The target is a polymerase nucleotidyl transferase domain-containing protein from Hyphomicrobiales.

Target sequence: MNRTEALKRLRAFTGALKERGATSLYLFGSTSRNEANSQSDLDLFLDYNPRSKFSAFDLVAAKRLLQEGLGVDVDLTTRSGLHPLIRKKVEAEATRVF

Starting minibinder sequence: FEKSPEELFEATLERVFRRHPEHKRIFIEAKENAEAPEDAPEVVNIMYRQFKRIIKELERQEGDPSDERAIDVAEDALIEQIEILQ

Backbone model:
Amino acid sequence: MNRTEALKRLRAFTGALKERGATSLYLFGSTSRNEANSQSDLDLFLDYNPRSKFSAFDLVAAKRLLQEGLGVDVDLTTRSGLHPLIRKKVEAEATRVF
Amino acid sequence: FEKSPEELFEATLERVFRRHPEHKRIFIEAKENAEAPEDAPEVVNIMYRQFKRIIKELERQEGDPSDERAIDVAEDALIEQIEILQ
Repeated sequence: MNRTEALKRLRAFTGALKERGATSLYLFGSTSRNEANSQSDLDLFLDYNPRSKFSAFDLVAAKRLLQEGLGVDVDLTTRSGLHPLIRKKVEAEATRVF
Repeated sequence: FEKSPEELFEATLERVFRRHPEHKRIFIEAKENAEAPEDAPEVVNIMYRQFKRIIKELERQEGDPSDERAIDVAEDALIEQIEILQ
């Protein structure tokens, strides 16, 4: 899936992801760099309202929703879940979906 | 690394639980409180995928880091991921 197609398809999930507590969604990795092939995971991170009850199980539910709707493996984490070793690289290449 | 990524992940998690009993408790309680039986394994899979990304980047930056170096670097990441389970 190329970057443009990924962004278009991901935007269709905006309402469902916001209902789960996401305040933003970002695409990164090979798809964001337009280097993905048919074996590539879709790499995403999100922000959430820290005052909400957003939990790891909301993250699992969001991942499942996206994988089922898109038909590809999804690697989803939170912004704070990005380790300092990789955070600057990931944020520099990230594309905001919403 | 001498260990596989899976072995390094297990070793890192064991160190976290040994050094941080409060995070062990959080992890165990989260698995017991999972709404569906498949949710707990998926949380672990999310943690493992992030772990692999970390050790791959460490290898890129340092060339041939030791197993202990990987465990040291990734320990804080696993702690933070466990805290999301609260």

Nothing here has been measured in an assay: all structures and effects on binding are a model's predictions.

What does Q61H do in the binder's third helix, where Gln61 just grazes the target's Leu85? Predicted binding is reduced, and the starting sequence remains the working design. The candidate cannot be placed reliably on the target, and so faint an original contact does not explain the loss.

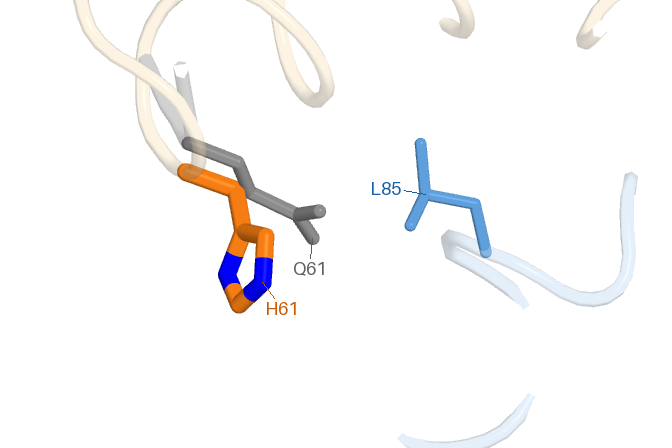
Q61H beside target Leu85, with the old side chain in gray, the new one in orange and the target in blue. The close-ups each come from a single predicted structure, whose polar contacts are dashed; only those that persist from model to model count as bonds in the text.

How do E38W and E57Y fare together, when Glu38 brushes target Arg64, and Glu57 rests on target Leu85 and Ile86 while forming a salt bridge with Lys89? This third-helix pair is inferior by the score and is dropped. Its binding arrangement is uncertain, and either change from acid to aromatic could be responsible.

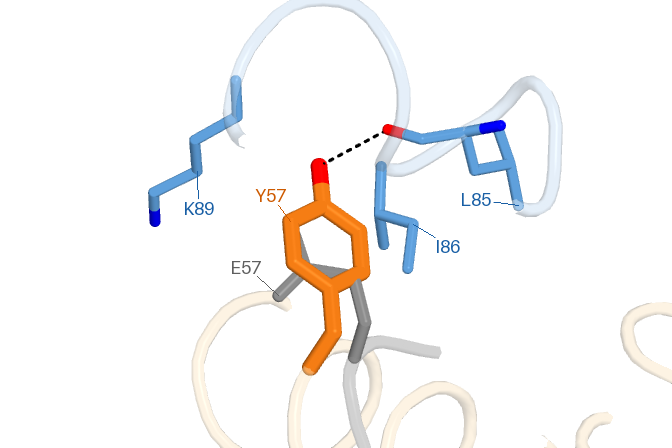
E57Y with target Leu85, Ile86 and Lys89.

What if A34S alters a loop alanine lying against target Phe57, while Q50R replaces a third-helix glutamine hydrogen-bonded to the backbone of target Gly81? The swaps are predicted to weaken binding and are not kept. No dependable complex emerges. Arginine might crowd positive charge between the binder's Arg49 and Arg53, or serine might suit the aromatic neighbor less well.

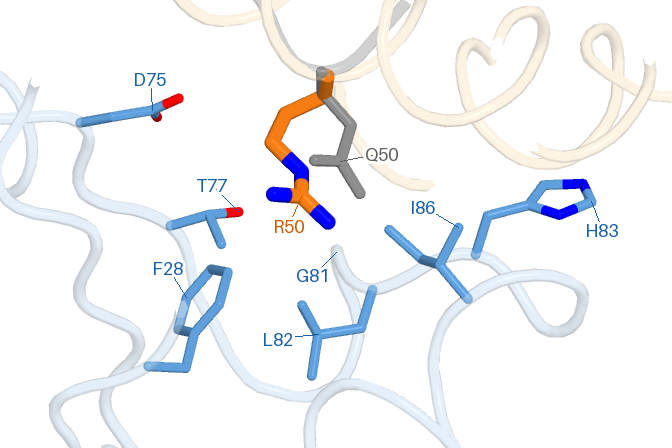
Q50R among target residues including Asp75, Thr77, Gly81 and His83.

What happens with E57G alone, which removes the side chain touching target Leu85, Ile86 and Lys89? Predicted binding is reduced, so Glu57 stays. The new contacts are uncertain, but glycine offers nothing to cover the two hydrophobic residues and may also loosen the helix.

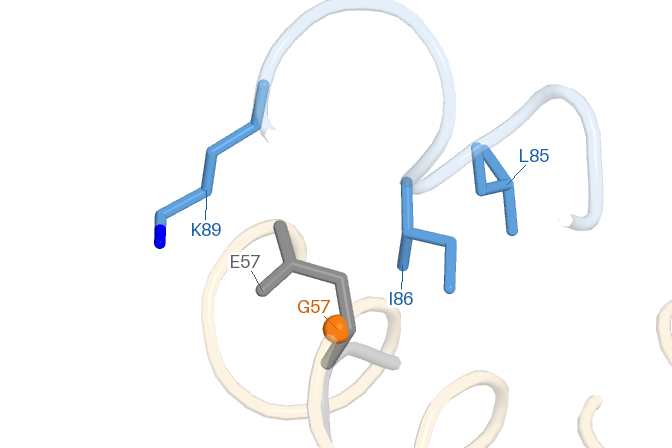
E57G with target Leu85, Ile86 and Lys89.

How does I54K affect the third helix, where Ile54 sits against target His83? By the score, this candidate is inferior to the working design. It has no trustworthy docked structure; plausibly, a flexible, charged lysine is a poor substitute for a compact hydrophobic surface against the ring.

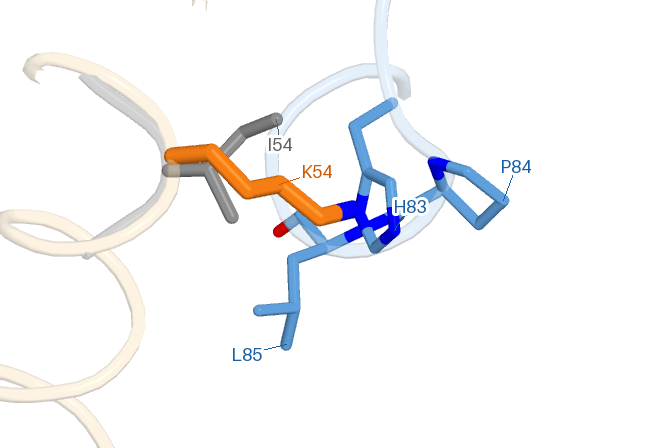
I54K laid onto the working design's pose, near target His83, Pro84 and Leu85.

What comes of pairing D39E with Q50I, given that third-helix Asp39 contacts target Phe57 and forms a salt bridge with Arg64, while Gln50 bonds to target Gly81? Predicted binding is reduced, and neither swap carries forward. The placement is unresolved. Isoleucine cannot make glutamine's side-chain hydrogen bond, although the longer acid at 39 could also matter.

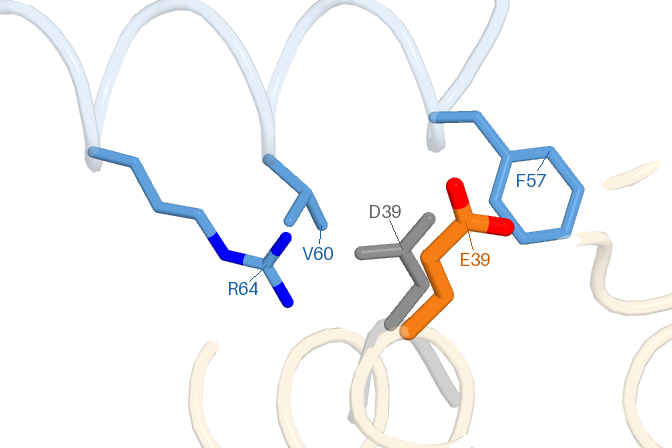
D39E with target Phe57, Val60 and Arg64.

In the binder's fourth helix, Ile84 leans on target Ala56, so what does I84V do? Predicted binding is essentially unchanged, and Ile84 stays. Valine still reaches Ala56, which may be why the trim is tolerated, though binder Ala30 loses contact with target Phe57.

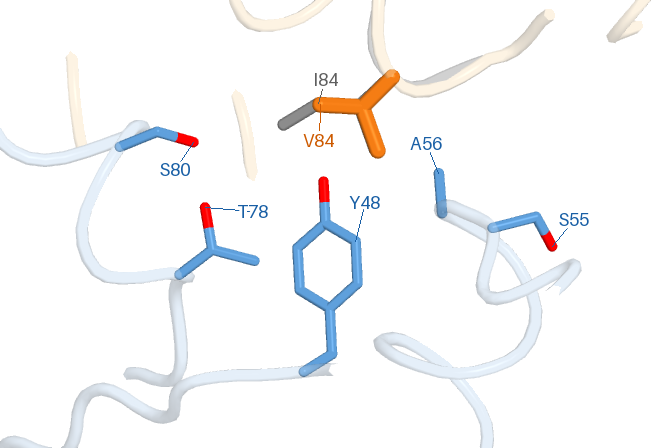
I84V with target Tyr48, Ser55, Ala56, Thr78 and Ser80.

What about D39W with I54N, replacing the aspartate beside target Phe57 and Arg64 and the isoleucine on target His83? This combination is predicted to weaken binding and is set aside. The model cannot settle on a bound arrangement. Losing hydrophobic contact at 54 would fit the I54K result, but the tryptophan's share is unknown.

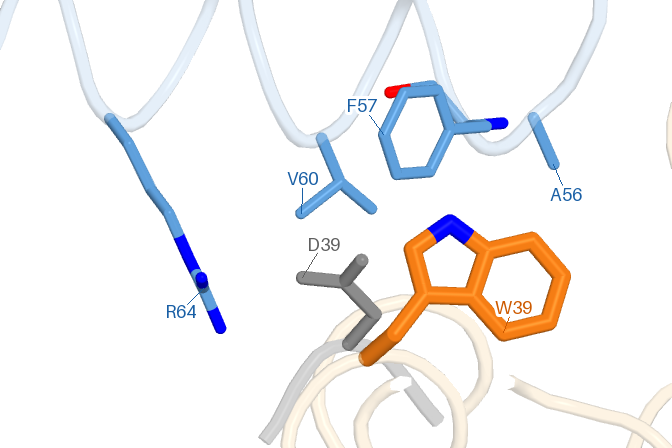
D39W with target Ala56, Phe57, Val60 and Arg64.

Do N45H and E80N make a difference, when third-helix Asn45 only skims target Lys63 and fourth-helix Glu80 only skims target Ser80? They leave predicted binding about unchanged, and the working design stands. His45 gains a hydrogen bond to Lys63, while Asn80 has no lasting target contact. The new bond may be worth little in competition with water.

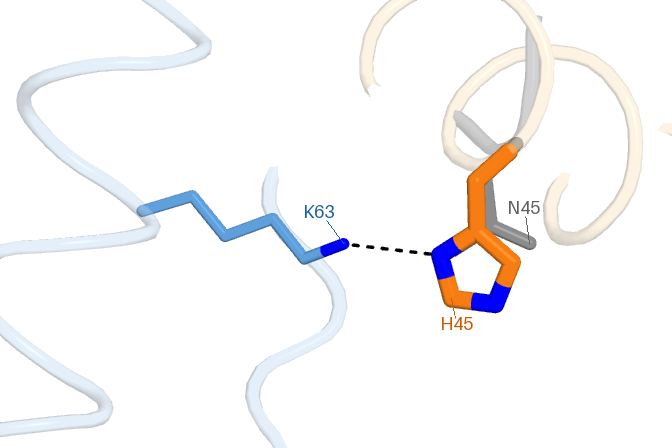
N45H beside target Lys63.

What follows from V43A and E80R, where third-helix Val43 presses on target Ala56 and Phe57, and Glu80 lightly meets target Ser80? Predicted binding is improved, and this candidate becomes the working design. Ala43 only grazes target Ala56 and Val60, while binder Ile84 gains a backbone-to-backbone hydrogen bond with Ala56. Arg80 lies near target Arg87, a like charge with no obvious benefit. The smaller residue at 43 may let the chains settle closer, but neither swap is tested alone.

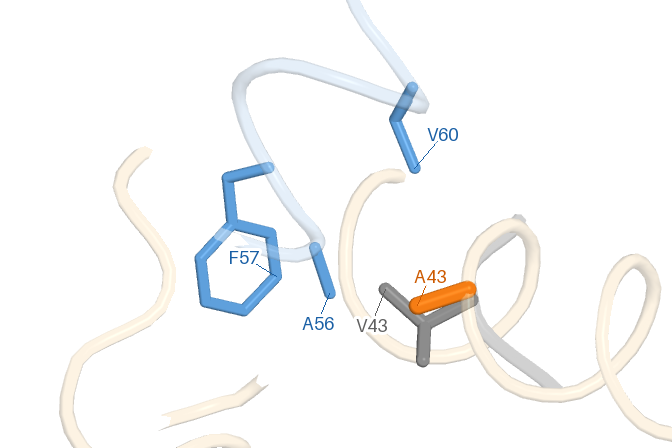
V43A with target Ala56, Phe57 and Val60.

How does the third helix take A43G with I46F, when Ala43 brushes target Ala56 and Val60, and Ile46 nestles against target Leu59, Val60 and Lys63? Predicted binding is greatly reduced, and both swaps are discarded. No reliable fit is found. Glycine may destabilize the helix, and a rigid ring may be too large for the space isoleucine fills.

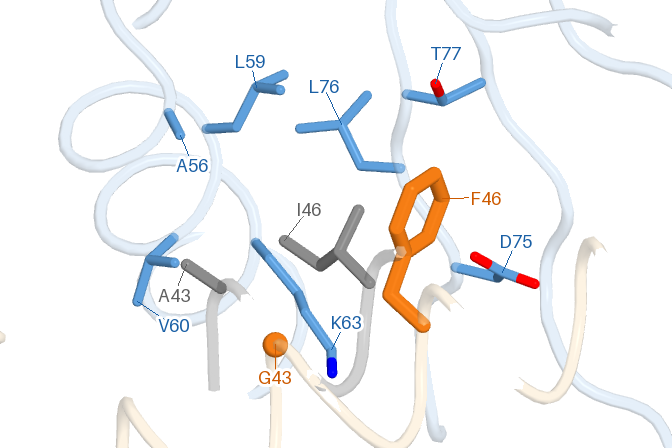
I46F and A43G with target residues including Ala56, Leu59, Val60 and Lys63.

What results from A34L and I84F, enlarging the loop residue on target Phe57 and the fourth-helix residue on target Ser55 and Ala56? Predicted binding is roughly unchanged, so the pair is not adopted. Leu34 still meets Phe57, and Phe84 spreads across target Tyr48, Phe54, Ser55, Ala56 and Leu59, but without the backbone hydrogen bond. Binder Asp39 shifts from target Phe57 to Val60, and binder Leu58 leaves target Leu85. Gains and losses may cancel.

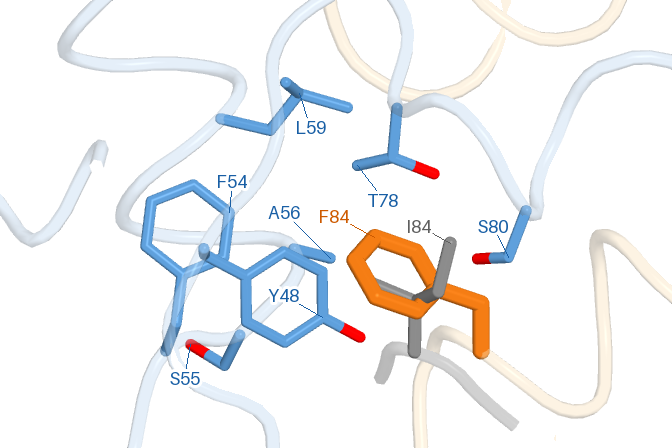
I84F with target residues including Tyr48, Phe54, Ala56 and Leu59.

And if I84F, at that same Ser55 and Ala56 patch, comes with A40F, replacing a third-helix alanine that scarcely reaches target Phe57? This candidate is far superior by the score and becomes the working design. Phe40 lies against Phe57. Phe84 contacts target Tyr48, Phe54, Ser55, Ala56, Leu59 and Thr78 and keeps the backbone bond, although binder Ala77 slips away from target His83. The two rings probably bury more nonpolar surface. Since I84F brings no net gain alongside A34L, the credit belongs to the pair.

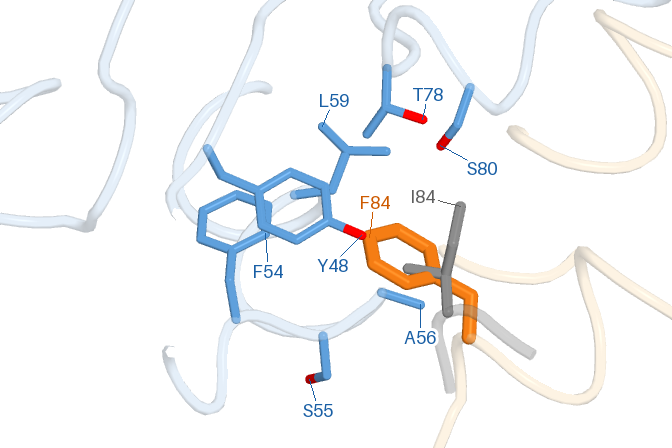
I84F with target residues including Tyr48, Phe54, Ala56 and Thr78.

What does A77W do in the fourth helix, where Ala77 now hardly meets target His83? It is predicted to strengthen binding and joins the working design. Trp77 rests against His83 and hydrogen-bonds to the backbone of target Gly81. Tryptophan likely suits this spot because it supplies both a broad ring and a hydrogen-bond donor.

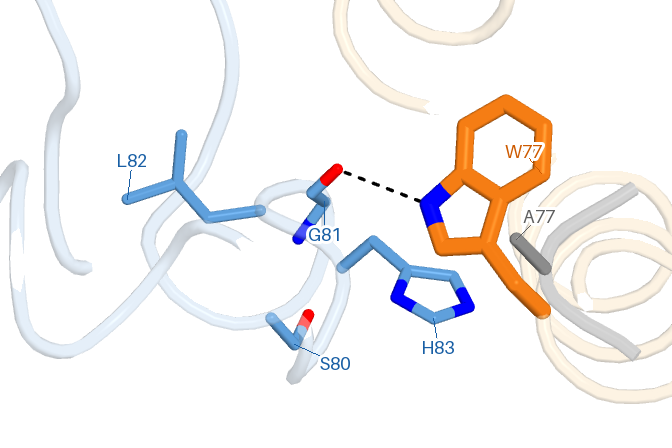
A77W with target Ser80, Gly81, Leu82 and His83.

How does E57W compare, replacing the glutamate that covers target Leu85 and Ile86 and pairs with Lys89? Predicted binding is about unchanged, and Glu57 is retained. Trp57 keeps both hydrophobic contacts without the salt bridge. Binder Val73 gains packing against target His83, while binder Arg53 and Leu58 lose theirs with Ile86 and Leu85, respectively. Taken with E57G, this suggests that a substantial side chain matters more here than charge; the earlier tyrosine remains confounded by E38W.

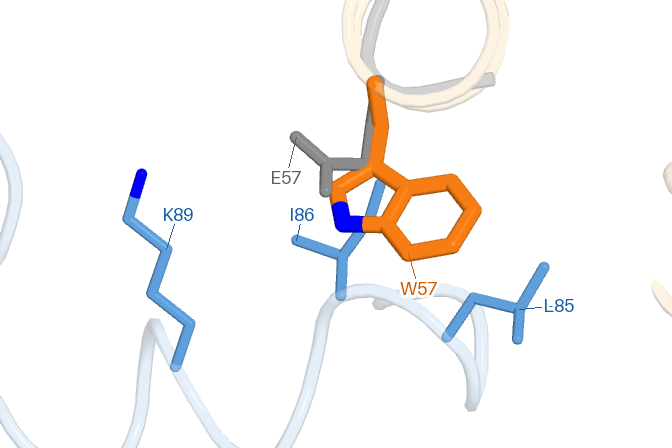
E57W with target Leu85, Ile86 and Lys89.

What is the effect of D39L, where Asp39 touches target Phe57 and pairs with Arg64? Predicted binding is much the same, so the working design keeps Asp39. Leu39 holds the Phe57 contact, and binder Glu38 and Glu42 form salt bridges with Arg64, perhaps compensating for the lost one. Glu42 also moves its packing from target Lys63 to Arg64.

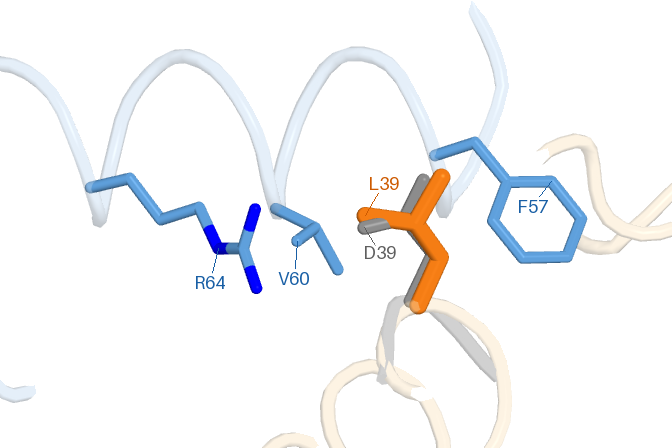
D39L with target Phe57, Val60 and Arg64.

The best design overall carries A40F, V43A, A77W, E80R and I84F. Its predicted binding is greatly improved over the start, and its interface is modelled with confidence.

Final sequence: FEKSPEELFEATLERVFRRHPEHKRIFIEAKENAEAPEDFPEAVNIMYRQFKRIIKELERQEGDPSDERAIDVAEDWLIRQIEFLQ

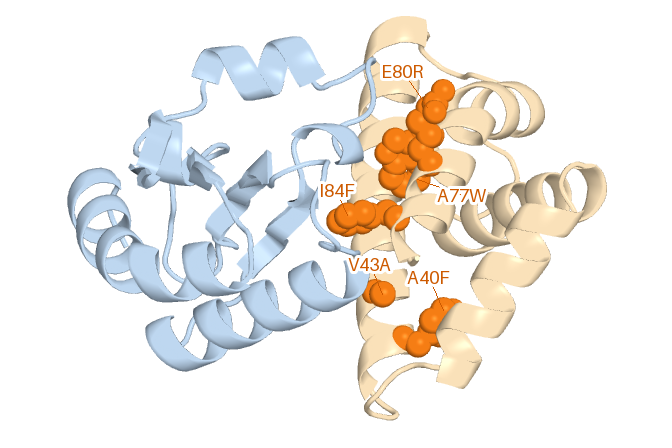
The whole final complex, with the target in pale blue, the binder in pale orange and side chains that differ from the start as orange spheres.

The predictions favor a binder that covers this target's nonpolar surface with its third and fourth helices. Binder Phe40 on target Phe57 and binder Phe84 on the patch around target Tyr48, Phe54 and Leu59 are favored together, with the backbone bond to target Ala56 intact. Nearby, the preferred binder has a small alanine at 43, introduced alongside Arg80, and an aliphatic isoleucine at 46. Around target His83, it has hydrophobic Ile54 and, with the clearest single-swap support, Trp77.

Polar contacts complete the modelled interface: binder Arg49 pairs with target Asp41, binder Arg53 with target Asp43 and Asp75, and binder Glu42 with target Lys63, though none is probed by a swap. Binder Gln50 now hydrogen-bonds to target Asp75. The salt bridges from binder positions 39 and 57 each appear replaceable if packing is preserved. In the binder, the predictions argue against glycine at 57, lysine at 54, histidine at 61 and, most strongly, glycine at 43 combined with phenylalanine at 46.